Engineer: The target is a DUF4167 domain-containing protein from Archangiaceae.

Target sequence: MTSAPQDTPQQPLTDEQKAEQYAQKIREHLEAARQLAADAGQLALHHGHAEATRRYVQLGKQLEFSEKIRGHAETADMRSYRHTEG

Starting minibinder: NLNRPFRWKVGTEAQARAGAARVLAIVKGQSPDQKSVAIQFVEWFGDYQTSVLRRRGRTRLARQLRAIVRELLRKIRAL

Predicted structure:
């Protein structure tokens, strides 16, 4: 809808802008979780905790898959917003 | 020092090589069950960090990391 960021410093975000922010924040949280899984996996590896190490690797792989789904959802969502405007 | 927790940093080639050497040292002191799990960790960590480096435009470093990971896996499998 309106995109006048210089006109009103407190103008509410459009739904498309909110959607972009949600998608970006989810991406950031998933990346943080992937790094934590790597850190936790490394710590478990250091201590010879085989089961924990294996589970954190599994978790890291699931987080990678979740990021792919998030990316596809964002692409589809942005395409819908732009098509409607178009 | 193998007793200290470590974080495998991959921001430079030197960091990536040092982390690989540290993982190998840890695995040499572990049971055979840990060897198998270490291979799984290294494969996943390598793929993950390589993709991060590529997204950041660090293509040469990503290739170096892939080579370092490949060599580490070869060494672990030879234990």
């Amino acid at each position: 809808m309106t995109s006048a960021p210089q006109d009103t410093p407190q103008q509410p975000l459009t739904d498309e802008q909110k959607a972009e922010q949600y998608a970006q924040k989810i991406r950031e949280h998933l990346e943080a979780a992937r790094q934590l899984a790597a850190d936790a996996g490394q710590l478990a590896l250091h201590h010879g905790h085989a089961e924990a190490t294996r589970r954190y690797v599994q978790l890291g792989k699931q987080l990678e898959f979740s990021e792919k789904i998030r990316g596809h959802a964002e692409t589809a969502d942005m395409r819908s917003y732009r098509h409607t405007e178009g | 020092n193998l007793n200290r927790p470590f974080r495998w940093k991959v921001g430079t080639e030197a960091q990536a090589r040092a982390g690989a050497a540290r993982v190998l040292a840890i695995v040499k002191g572990q049971s055979p069950d840990q060897k198998s799990v270490a291979i799984q960790f290294v494969e996943w960590f390598g793929d993950y960090q390589t993709s991060v480096l590529r997204r950041r435009g660090r293509t040469r470093l990503a290739r170096q990391l892939r080579a370092i990971v490949r060599e580490l896996l070869r060494k672990i499998r030879a234990l």

Analyst: Every structure and outcome here is computed, not measured.

Engineer: The binder's Val52, in helix 2, only grazes target Glu31. What does Val52Ala do?

Analyst: The ranking is about the same, so the starting design stays. Alanine makes no steady contact, and although binder Phe6 now meets target His46, the valine seems to have contributed little.

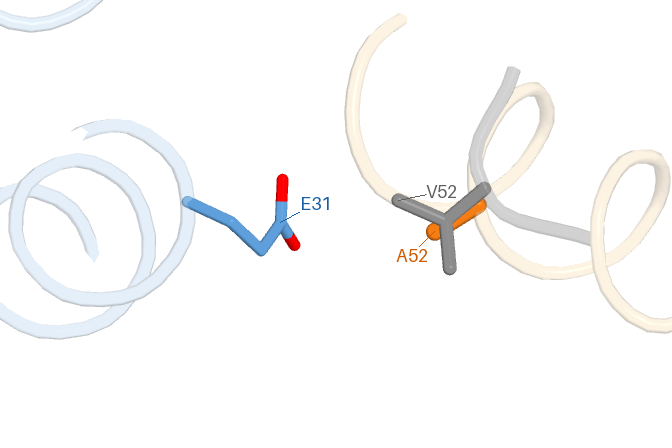
Val52Ala near target Glu31, with the old side chain gray, the new one orange and target residues blue. Here and below, any dashes link polar atoms that lie close in one sampled model; the discussion ignores those that don't recur across predictions.

Engineer: Phe41, in the same binder helix, lies against target Gly41, Gln42, Leu45 and Val57. How about Phe41Ser?

Analyst: The modelled interaction gets weaker. Serine hydrogen-bonds to target Gln42, but the ring's packing is gone, as is binder Trp8's backbone bond to that glutamine. Target Gly41, having no side chain, probably leaves a hollow that serine cannot fill.

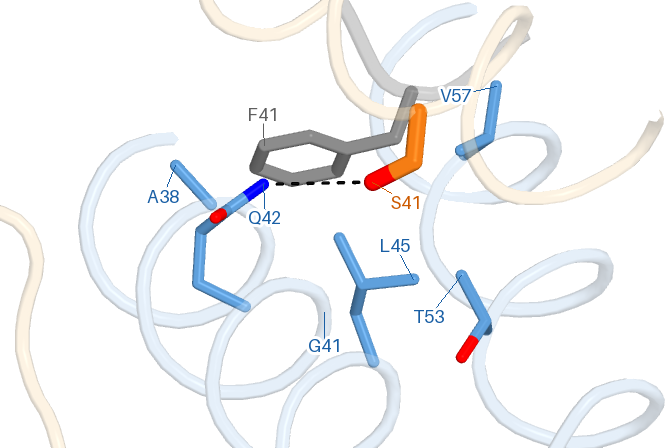
Phe41Ser with target Gly41, Gln42, Leu45 and Val57.

Engineer: Binder Trp44, a turn along, covers target Ala38, Val57, Gly60 and Lys61 and hydrogen-bonds to Glu64. What happens with Trp44Asn?

Analyst: This variant ranks lower. Asparagine hydrogen-bonds to target Arg34 but keeps only Val57 of the old partners. A small polar group apparently cannot replace the broad indole ring.

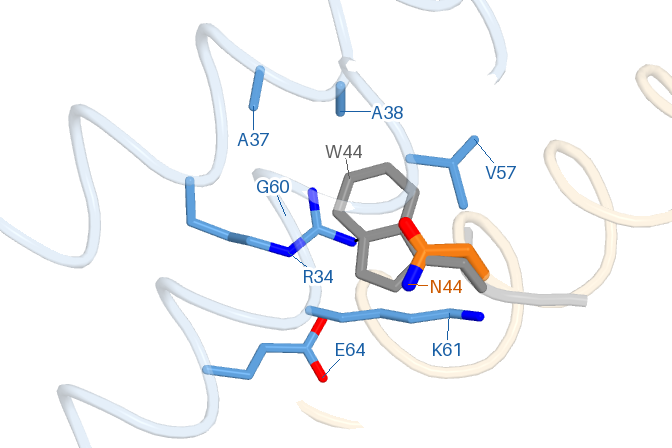
Trp44Asn with target Arg34, Ala38, Val57, Gly60, Lys61 and Glu64.

Engineer: And Ala38Ser, where the binder's helix 2 brushes target Leu45?

Analyst: It makes no real difference and is not kept. Both the serine and binder Ile26 settle against Leu45, while binder Gln34 leaves target Gly48. There seems to be room for a hydroxyl but little reward.

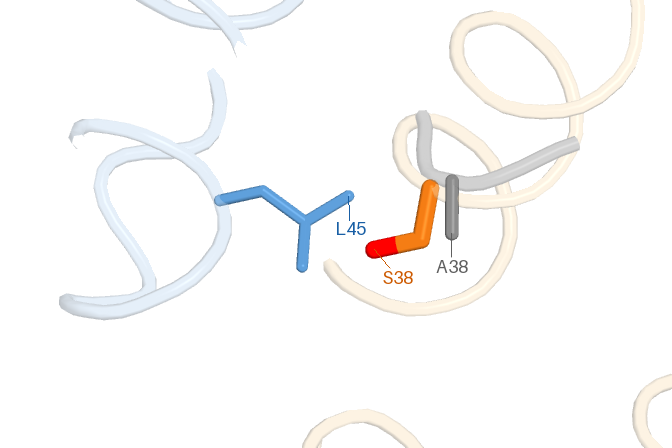
Ala38Ser beside target Leu45.

Engineer: Binder Val37, also in helix 2, rests on target Ala50, Thr53 and Arg54. What about Val37Leu?

Analyst: That is expected to reduce affinity. The binder cannot be placed with confidence, so its contacts are unknown. Leucine may be too long for the space against this target helix.

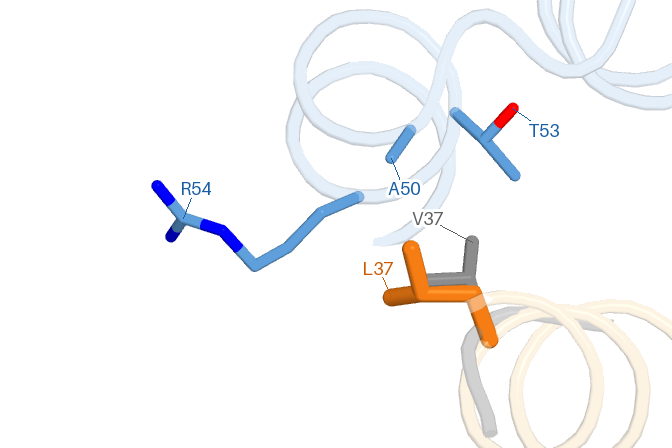
Val37Leu with target Ala50, Thr53 and Arg54.

Engineer: Back at binder Phe41, on the patch around target Gly41 and Val57, how does Phe41Thr fare?

Analyst: It ranks far lower, with no reliable pose. Threonine is short, polar and branched close to the backbone, so it may both leave the patch uncovered and suit the helix poorly.

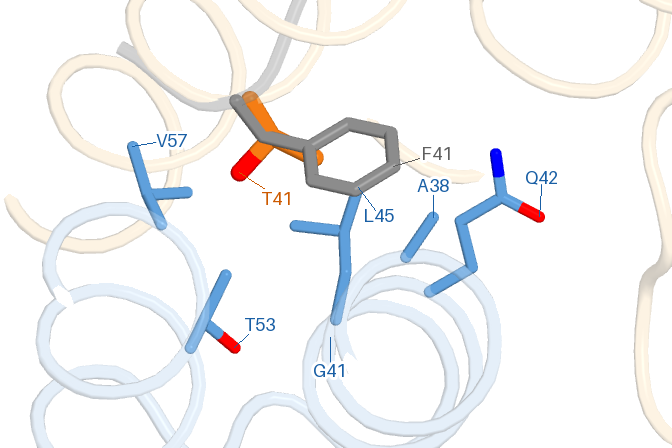
Phe41Thr with target Gly41, Gln42, Leu45 and Val57.

Engineer: Arg7, in the binder's opening loop, touches target Gln35 and forms a salt bridge with Asp39. What does Arg7Thr do?

Analyst: The ranking holds level, and arginine stays. Threonine only skims target Asp39 and Gln42, which suggests that the salt bridge adds little.

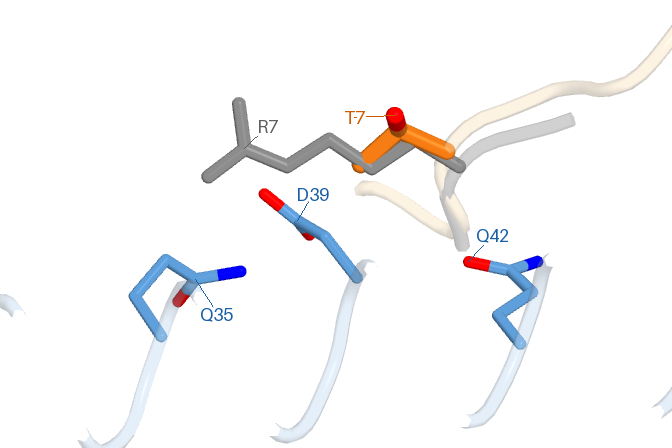
Arg7Thr with target Gln35, Asp39 and Gln42.

Engineer: What if Phe41Met replaces the binder's ring over target Gly41, Gln42, Leu45 and Val57?

Analyst: Predicted affinity is essentially unchanged, so phenylalanine remains. Methionine lies against target Ala38, Gly41, Gln42 and Val57, while binder Ala38 picks up target Leu45 and the loop contacts shift. A large hydrophobic side chain appears sufficient, aromatic or not.

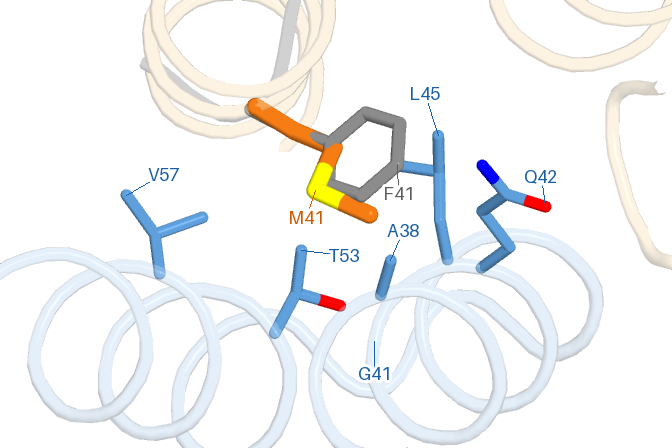
Phe41Met with target Ala38, Gly41, Gln42, Leu45 and Val57.

Engineer: Binder Trp44 spans from target Ala38 to Glu64. How does Trp44Gln compare?

Analyst: The modelled interface deteriorates. Glutamine still reaches target Val57, Gly60 and Lys61 and bonds to the Val57 backbone, but loses Ala38 and Glu64. Binder Val37 and Tyr48 also give up contacts. Glutamine is probably too narrow to cover the whole site.

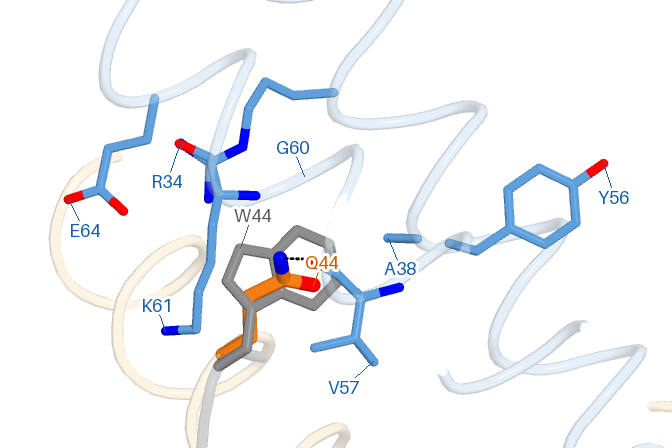
Trp44Gln with target Ala38, Val57, Gly60, Lys61 and Glu64.

Engineer: Tyr48, in binder helix 2, leans on target Glu31 and Arg34, hydrogen-bonding to Glu31 and the Gln35 backbone. What comes of Tyr48Asp?

Analyst: Affinity is expected to fall, and the pose is uncertain. Aspartate lacks the ring's reach and would plausibly bring a negative charge near target Glu31.

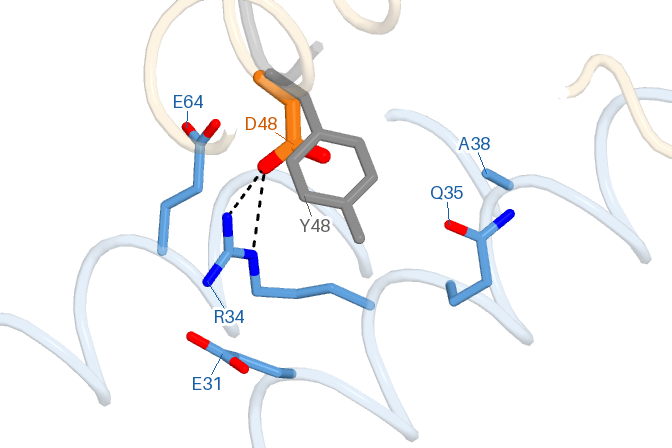
Tyr48Asp with target Glu31, Arg34 and Gln35.

Engineer: Its binder neighbour Gln49 scarcely reaches target Gln35. And Gln49Ala?

Analyst: It ranks alongside the starting sequence, which is still the best design so far. Alanine has no lasting contact, and binder Pro5 slips off target Leu43. The glutamine looks dispensable.

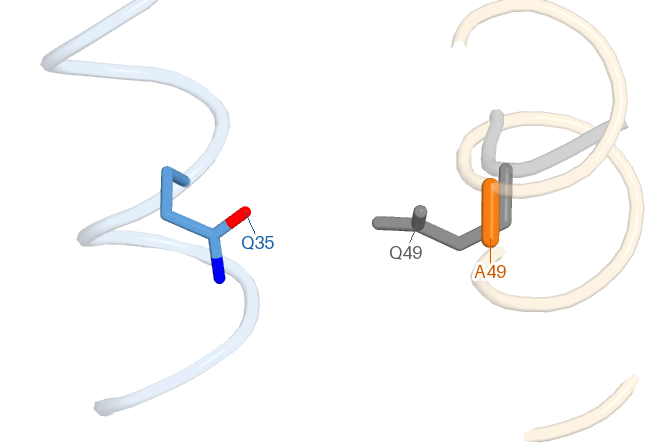
Gln49Ala near target Gln35.

Engineer: Phe6, in the binder's opening loop, makes only glancing contact with target Gln42. What does Phe6Leu do?

Analyst: The modelled interface improves, making this the best design so far. Leucine nestles against Gln42, although binder Arg7 loses its salt bridge to target Asp39. The smaller side chain may fit more easily against the target helix.

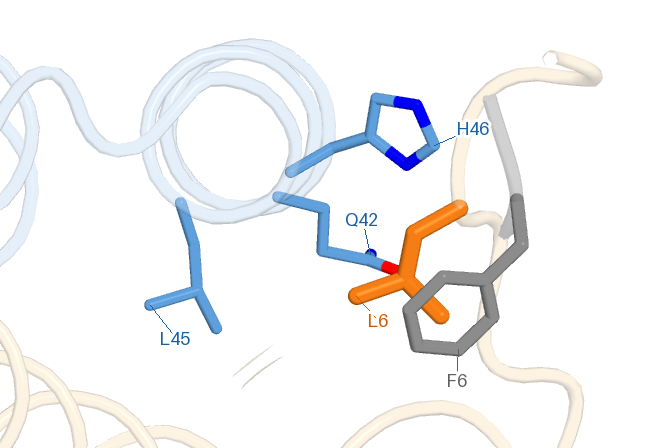
Phe6Leu with target Gln42, Leu45 and His46.

Engineer: With Leu6 in place, what about Ser51Glu? That serine, in binder helix 2, has no steady target partner.

Analyst: The mutation is expected to enhance affinity and is carried forward. Glutamate is long enough to form a salt bridge with target Arg34, which presumably outweighs its closeness to the like-charged target Glu64.

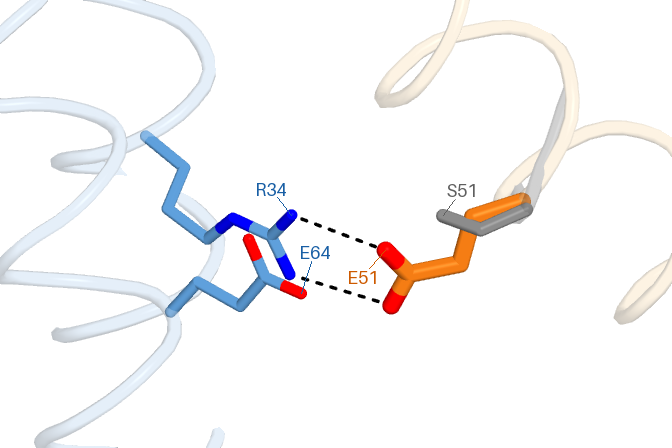
Ser51Glu with target Arg34 and Glu64.

Engineer: In the Phe6Leu/Ser51Glu design, binder Trp44 sits on target Ala38, Val57, Gly60 and Lys61. How does Trp44Leu do?

Analyst: The modelled interaction gets much weaker. Leucine keeps those partners except Ala38, which binder Phe45 also loses, and binder Val37 and Phe41 shed contacts too. Hydrophobicity alone seems insufficient without the indole's breadth.

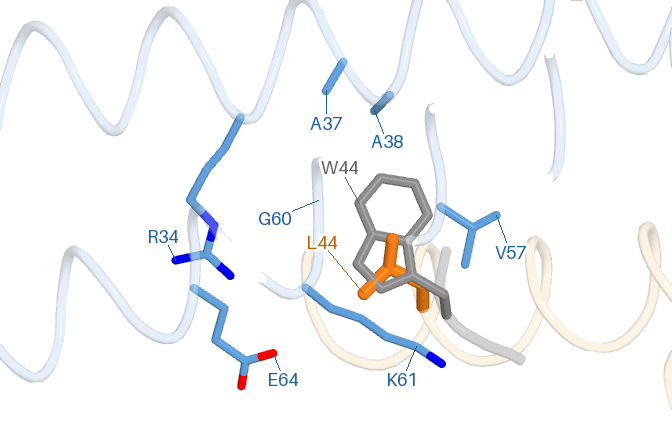
Trp44Leu with target Ala38, Val57, Gly60 and Lys61.

Engineer: Binder Phe41 now contacts target Thr53 as well as Gly41, Gln42, Leu45 and Val57. What about Phe41Asp?

Analyst: It ranks far below the best design so far and yields no trustworthy pose. Burying a short, charged side chain in this largely nonpolar patch is likely to be costly.

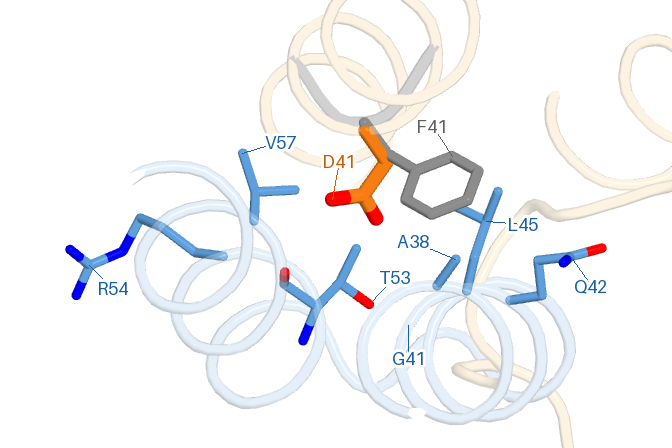
Phe41Asp laid onto the earlier design's pose, with target Gly41, Gln42, Leu45, Thr53 and Val57.

Engineer: Binder Val37 still faces target Ala50, Thr53 and Arg54. What happens with Val37Ala?

Analyst: This variant ranks higher and is kept. Alanine holds the same partners. Binder Asp33 gains a salt bridge to target Arg34, binder Ala38 meets target Leu45, and binder Trp44 regains its hydrogen bond to target Glu64, though binder Pro5 and Phe45 lose some packing. The smaller side chain may let the helices sit closer.

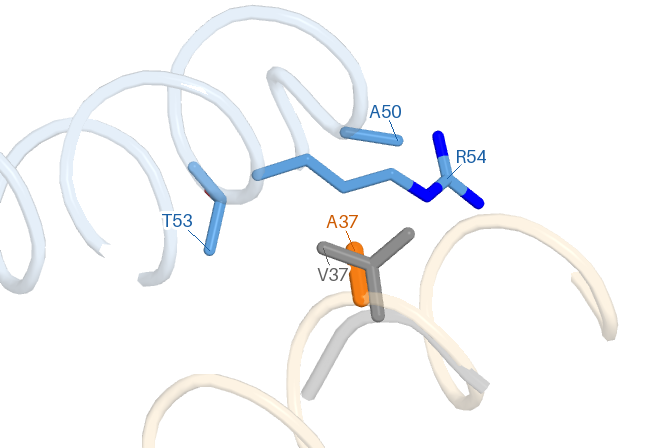
Val37Ala with target Ala50, Thr53 and Arg54.

Engineer: Which design is best overall?

Analyst: Phe6Leu/Val37Ala/Ser51Glu, which ranks far above the start and has a confidently predicted interface.

Its sequence: NLNRPLRWKVGTEAQARAGAARVLAIVKGQSPDQKSAAIQFVEWFGDYQTEVLRRRGRTRLARQLRAIVRELLRKIRAL

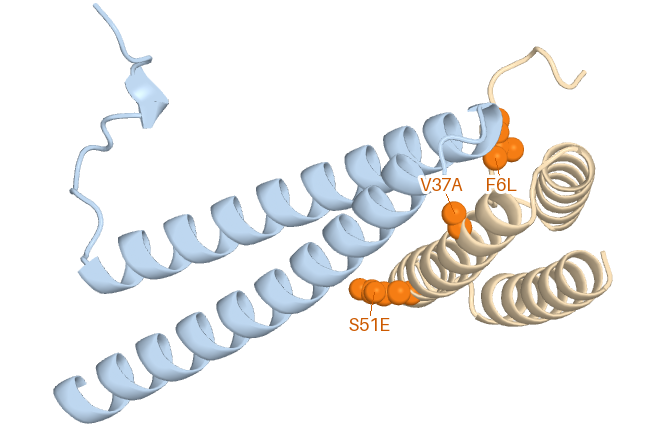
The whole final complex, with the target pale blue, the binder pale orange and the Phe6Leu/Val37Ala/Ser51Glu side chains as orange spheres.

Engineer: What does this target want from a binder?

Analyst: The predictions favor a helix that lays large side chains across the target's helical face, with binder positions 41, 44 and 48 carrying the interface. Position 41 needs hydrophobic bulk, either phenylalanine or methionine. Position 44 does best with tryptophan, and 48 prefers tyrosine to aspartate, probably because both rings combine broad packing with hydrogen bonding.

Around that core, they favor a small alanine at 37, a glutamate at 51 facing target Arg34, and a leucine at 6, in a loop whose backbone bonds to target Gln42 and His46. Binder positions 7, 38, 49 and 52 accept the mutations tried without gain. The choices to avoid are short polar or charged residues at 41, smaller replacements at 44, aspartate at 48 and extra bulk at 37.